# Nanobody design against a molybdopterin synthase sulfur carrier subunit

The target was the molybdopterin synthase sulfur carrier subunit from an Acidobacteriota bacterium.

Target sequence: MATDIVVEIVLFARIREVCDHKGHISVQVTDGARPVECFEVLCERFPGVRQFRSTLAVAVNEEYSDWEHVLCAGDVLSFIPPVSGG

Starting nanobody, numbered sequentially: QVQLQESGGGLVQPGGSLRLSCAASGSTDNIFLMGWYRQAPGKQREQVATITYSGAAKYADSVKGRFTISRDNAKNTVYLQMNSLKPEDTAVYYCNAKQVGYDMEIYSSWGQGTQVTVSS

Folding the sequences together gives this model.
Amino acid sequence: MATDIVVEIVLFARIREVCDHKGHISVQVTDGARPVECFEVLCERFPGVRQFRSTLAVAVNEEYSDWEHVLCAGDVLSFIPPVSGG
Amino acid sequence: QVQLQESGGGLVQPGGSLRLSCAASGSTDNIFLMGWYRQAPGKQREQVATITYSGAAKYADSVKGRFTISRDNAKNTVYLQMNSLKPEDTAVYYCNAKQVGYDMEIYSSWGQGTQVTVSS
Repeated sequence: MATDIVVEIVLFARIREVCDHKGHISVQVTDGARPVECFEVLCERFPGVRQFRSTLAVAVNEEYSDWEHVLCAGDVLSFIPPVSGG
Repeated sequence: QVQLQESGGGLVQPGGSLRLSCAASGSTDNIFLMGWYRQAPGKQREQVATITYSGAAKYADSVKGRFTISRDNAKNTVYLQMNSLKPEDTAVYYCNAKQVGYDMEIYSSWGQGTQVTVSS
């Protein structure tokens, strides 16, 4: 790949449970990739992650964002599950 | 628990350079981000530069081209090379490390801060 970036993904709650209990995972994606591409790479490694796709919110660098945000090297991506009452 | 020990601050003339160091000790395998922040008198603490676990860096616009963050994985240490310093860079500089907690928590660990003063 001519230009790849590494994105750090932060994992919470039940998503972490299907990712070998890892709190963060690095994924390599093409420069200009979006959270959806990072999610697909994560799903390839951990198929159980796919079940959360429709319920997750996305944050980039601790600010709420969306699935089409263009990522840059050094970005931190968070997949935030819905909170239970509390 | 991560402990952060900063060094390298001091007094420097405008146009000069300083190199800050931050050594991390303790459990570092859950740290996903480390960085430098600064706080000048009467101002809010602001992000200066961050570096991810994988080594990718980001910079505040005000320091791009002048500051370089780097890491030495063998020493669990991050550095901030500060070149072409200006009086506006005067601040207390804090090292930060962010870790993922067990639940839905992100923990920040902070160093004690090191003073950087840019003055004639």

All complexes described here were modeled, and every binding outcome is a prediction rather than a measurement.

## 1. Position 104

Changing M to P at position 104, in CDR3, left computed binding about level. Methionine had rested against target F12, A13 and P81, whereas proline kept only F12. New contacts from binder N30 to target H24 and binder S54 to target E8 may have offset the loss. The starting design remained the parent sequence.

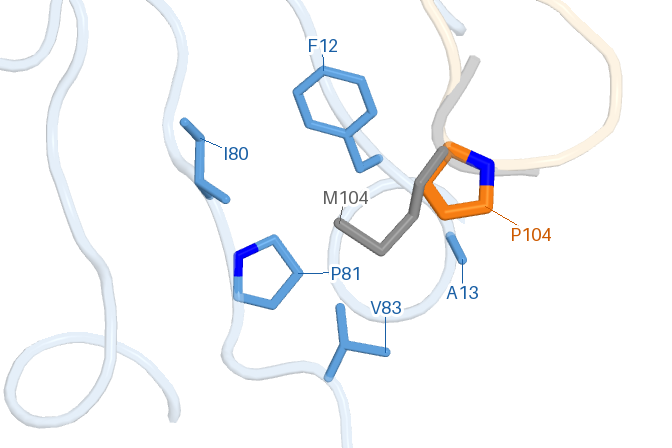
M to P at position 104 near target F12, A13 and P81, with the old side chain gray, the new one orange and target residues blue. Dashes in these pictures mark polar contacts in a single prediction; only those that persist from model to model count as bonds in the text.

## 2. Positions 54 and 104

The mutations S to K at position 54 (CDR2) and M to L at position 104 were predicted to destabilize the complex severely. No reliable binding mode emerged. Serine had only grazed target V6, E8 and S26. A long lysine there or a branched leucine beside target F12 could have fitted poorly.

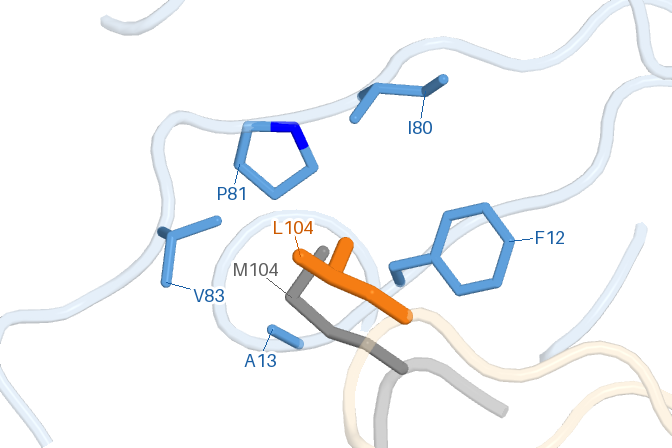
M to L at position 104, with target F12, A13 and P81.

## 3. Positions 54 and 100

With S to T at position 54 and V to L at position 100 (CDR3), computed binding went down sharply. The model could not place this variant with confidence. Valine had lain against target V10 and G23, where leucine may have been too bulky, although threonine could also have been responsible.

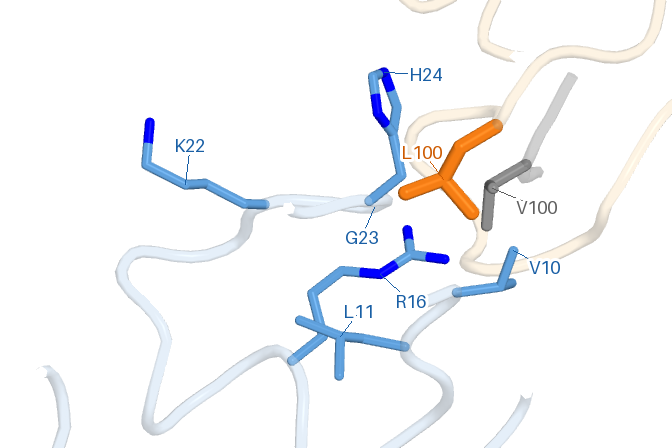
V to L at position 100, overlaid on the parent's pose near target V10, R16 and G23.

## 4. Positions 30 and 53

N to G at position 30 (CDR1) and Y to L at position 53 (CDR2) had a strongly negative predicted effect. Tyrosine had leaned on target H24, which asparagine only brushed. Losing the aromatic ring or loosening CDR1 with glycine might explain why no dependable arrangement was found.

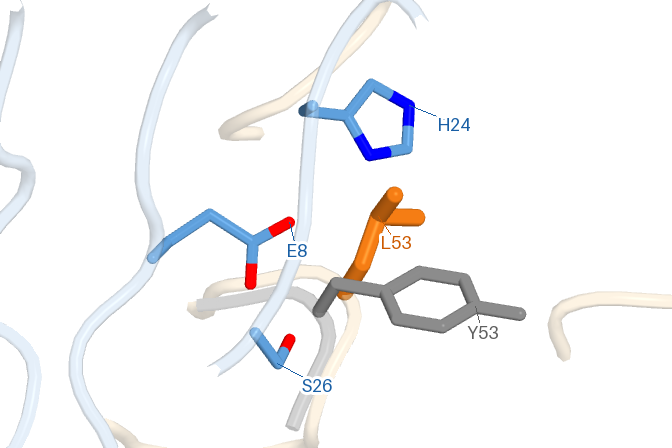
Y to L at position 53, with target E8, H24 and S26.

## 5. Positions 54 and 56

Pairing S to D at position 54 with A to I at position 56 (CDR2) was expected to reduce affinity greatly. The modeled placement became uncertain. Aspartate may have repelled target E8, or isoleucine may have crowded target V6, A73 and G74, which alanine had scarcely reached.

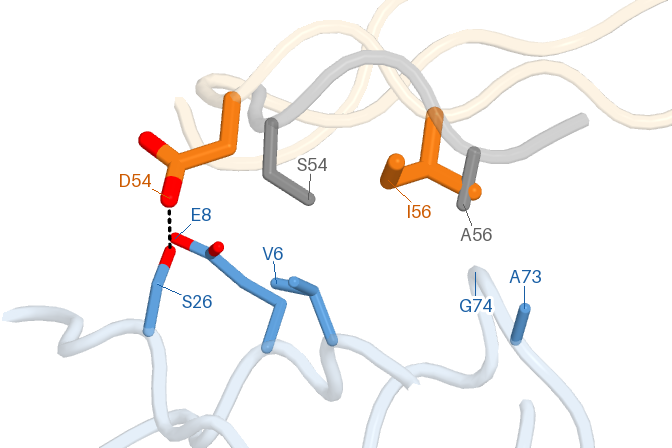
S to D at position 54 and A to I at position 56, near target V6, E8, A73 and G74.

## 6. Positions 32 and 100

F to Y at position 32 (CDR1) and V to S at position 100 were together predicted to stabilize the complex. Tyrosine preserved phenylalanine's packing against target V10, H24 and V76. Serine traded valine's nonpolar contacts for a hydrogen bond to the target G23 backbone. Binder N30 also bonded to that backbone, and binder S54 to target E8. Added polar contacts around an intact aromatic patch plausibly helped, though neither mutation was tested alone. This variant became the parent sequence.

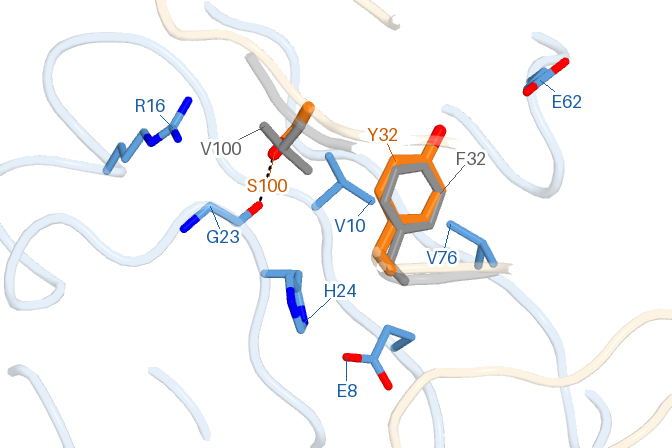
F to Y at position 32 and V to S at position 100, with target V10, G23, H24 and V76.

## 7. Positions 33 and 101

Computed binding fell steeply after L to P at position 33 (CDR1) and G to A at position 101 (CDR3). No trustworthy complex was obtained. Leucine had covered target V76, and glycine's backbone had hydrogen-bonded to target R16. Both replacements restrict backbone geometry, so either could have distorted its loop.

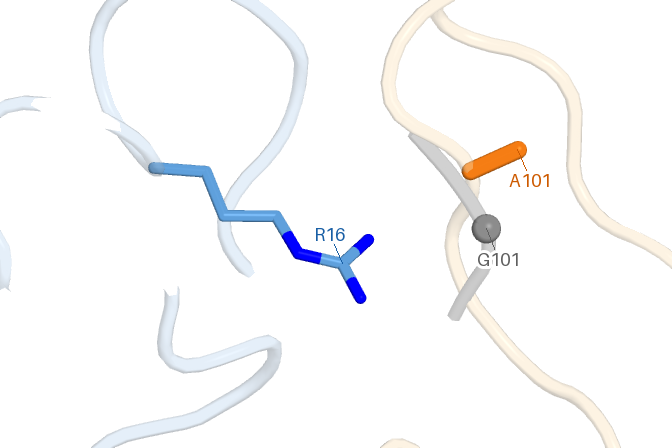
G to A at position 101, beside target R16.

## 8. Positions 56 and 104

A to G at position 56, combined with M to P at position 104, was expected to enhance affinity. Glycine only skimmed target G74, while proline retained target F12 and P81 but gave up I80. These contacts did not explain the gain. Since proline had been neutral in the starting design, the benefit may have come from glycine or from the combination with other mutations. Both changes entered the parent sequence.

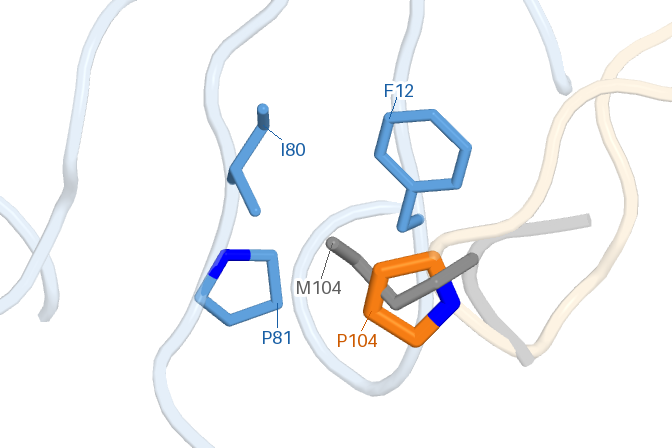
M to P at position 104, with target F12, I80 and P81.

## 9. Positions 53 and 56

For Y to G at position 53 and G to H at position 56, the predicted effect was heavily negative. Histidine gained packing on target A73 and G74, but position 53 lost target H24. Binder L33 also left target V76, and binder K58 lost its packing on target G74 and D75. The missing ring, the added bulk or both may have shifted the interface.

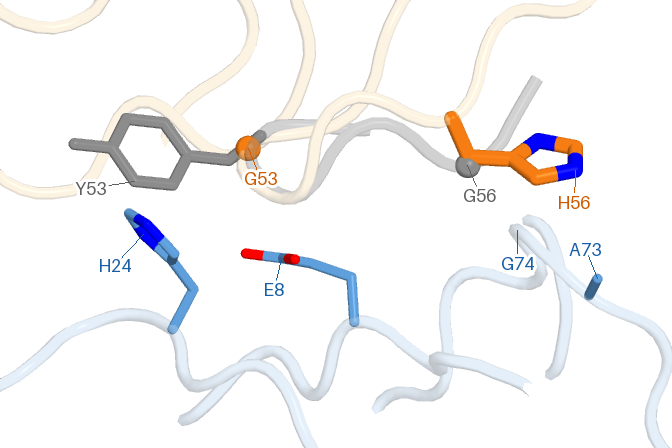
Y to G at position 53 and G to H at position 56, near target E8, H24, A73 and G74.

## 10. Position 31

Computed binding went up with I to M at position 31, in CDR1. Both side chains made only marginal contact with target H24. Binder N30 gained packing on H24 but lost its bond to the target G23 backbone, and binder Y102 stopped packing on target E17. The contacts offered no clear explanation, so the effect may have been indirect. Methionine was kept in the parent sequence.

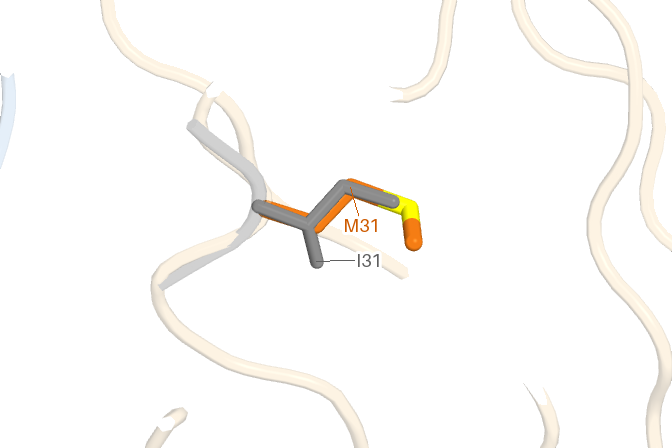
I to M at position 31, with no target residue close enough to be drawn.

## 11. Positions 53 and 54

Y to S at position 53 and S to R at position 54 were predicted to destabilize the complex substantially. Position 53 exchanged its packing on target H24 for a hydrogen bond to target E8. Position 54 lost its backbone and side-chain bonds to E8, and arginine lay against target S26 instead of forming a salt bridge. The new contacts apparently could not replace the old ones.

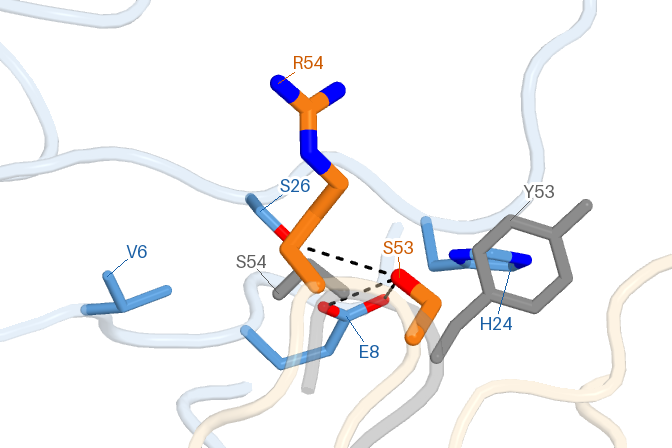
Y to S at position 53 and S to R at position 54, with target E8, H24 and S26.

## 12. Position 52

T to K at position 52, in CDR2, was expected to reduce affinity drastically. The variant had no convincing docked position. Threonine had hydrogen-bonded to target E8 while nestling against E8 and G74. Despite its complementary charge, lysine was probably too long for this spot.

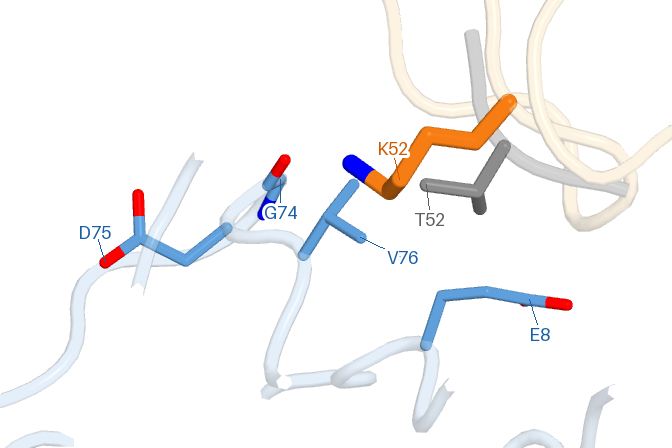
T to K at position 52, near target E8, G74 and D75.

## 13. Position 102

Changing Y to K at position 102, in CDR3, drove computed binding far down. The backbone hydrogen bond with target A13 survived, but tyrosine's packing on A13 and its bond to target E17 did not. Binder S100 also lost a bond to target R16, and binder P104 left target P81. The ring likely helped seat CDR3, and a positive charge may have been unwelcome near target R14 and R16.

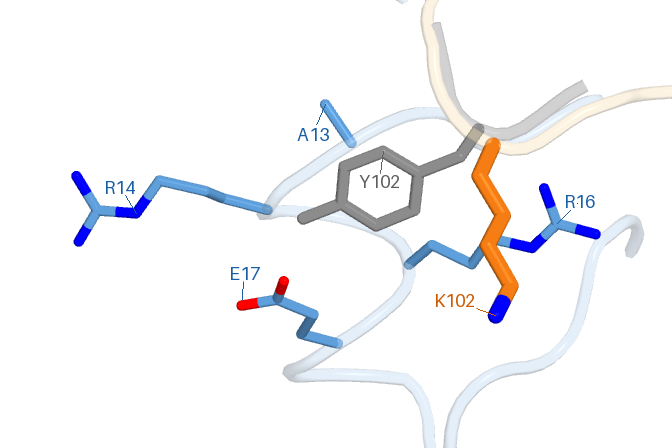
Y to K at position 102, with target A13, R14, R16 and E17.

## 14. Position 32

The predicted effect of Y to T at position 32 was negative. Threonine still touched target V10, H24 and V76, and added packing on E8 and a hydrogen bond to H24. However, binder N30 lost target H24, binder S100 lost its bond to target G23, and binder I106 moved from target F12 to E62. The smaller side chain may have let the loops settle less favorably.

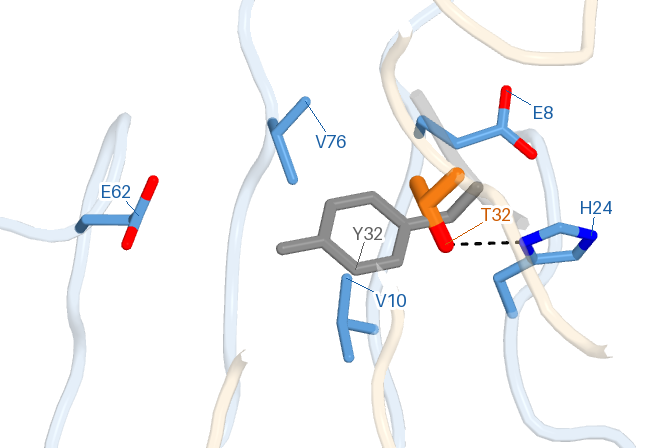
Y to T at position 32, with target E8, V10, H24 and V76.

## 15. Positions 31 and 58

M to R at position 31 and K to R at position 58 (CDR2) were expected to cause a large drop in affinity. The binding orientation could not be established. Methionine had been peripheral, while lysine had lain on target G74 and formed a salt bridge with D75. Either the new charge in CDR1 or arginine's broader tip at position 58 might have interfered.

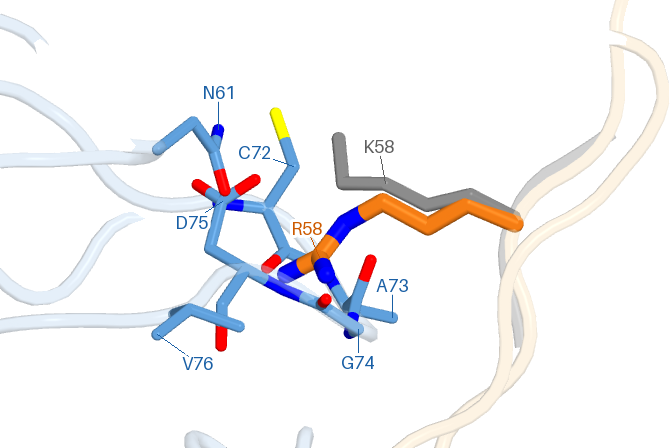
K to R at position 58, overlaid on the parent's pose near target G74 and D75.

## 16. Position 32

Y to R at position 32 was predicted to destabilize the complex markedly. No credible binding mode remained. Tyrosine had covered target V10, H24 and V76, a largely nonpolar patch that probably suited a charged, flexible side chain poorly.

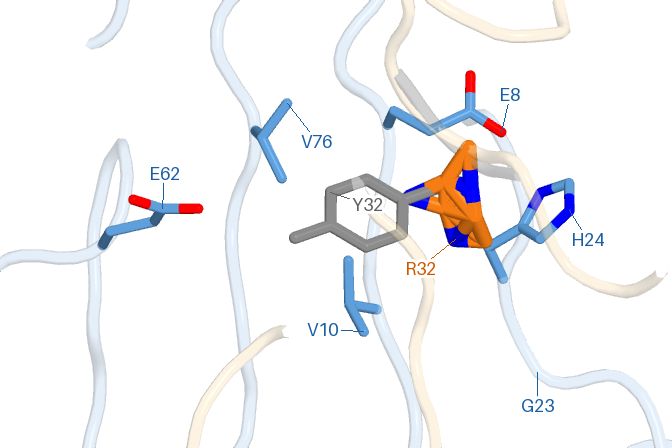
Y to R at position 32, overlaid on the parent's pose near target V10, H24 and V76.

## Final design and target preferences

Variant 10 was the best overall, with computed binding far above the starting design and a moderately confident interface. It carried I to M at position 31, F to Y at position 32, A to G at position 56, V to S at position 100 and M to P at position 104.

Final nanobody: QVQLQESGGGLVQPGGSLRLSCAASGSTDNMYLMGWYRQAPGKQREQVATITYSGGAKYADSVKGRFTISRDNAKNTVYLQMNSLKPEDTAVYYCNAKQSGYDPEIYSSWGQGTQVTVSS

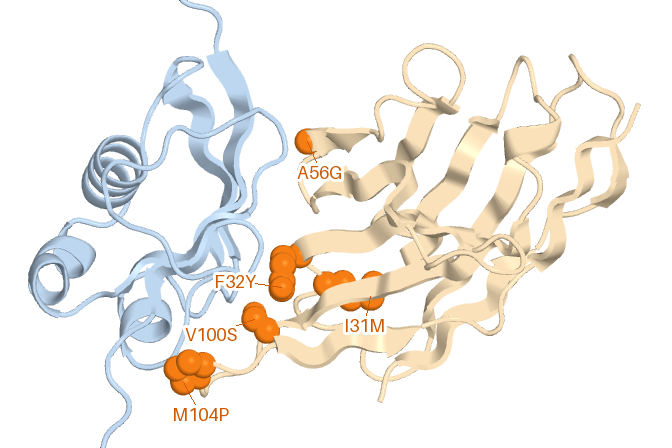
The final complex, with the target pale blue, the binder pale orange and side chains that differ from the start as orange spheres.

The predictions favored an aromatic binder residue at position 32 over target V10, H24 and V76, flanked by binder L33 and Y53. Target E8 was served by short hydroxyl side chains, binder T52 and S54. Binder K58 and K98 supplied salt bridges to target D75 and E62, respectively.

In CDR3, the favored design used small residues, S100 and G101, to hydrogen-bond with target G23 and R16. Binder Y102 engaged target A13 and E17, while nonpolar binder P104 and I106 covered target F12. At the binder's periphery, the predictions favored M31 and a small residue at position 56.

Single mutations argued against lysine at binder positions 52 and 102, and against threonine or arginine at position 32. Removing the ring at position 53, replacing S54 or enlarging position 56 was also disfavored, but only in paired mutations, so those warnings were less certain.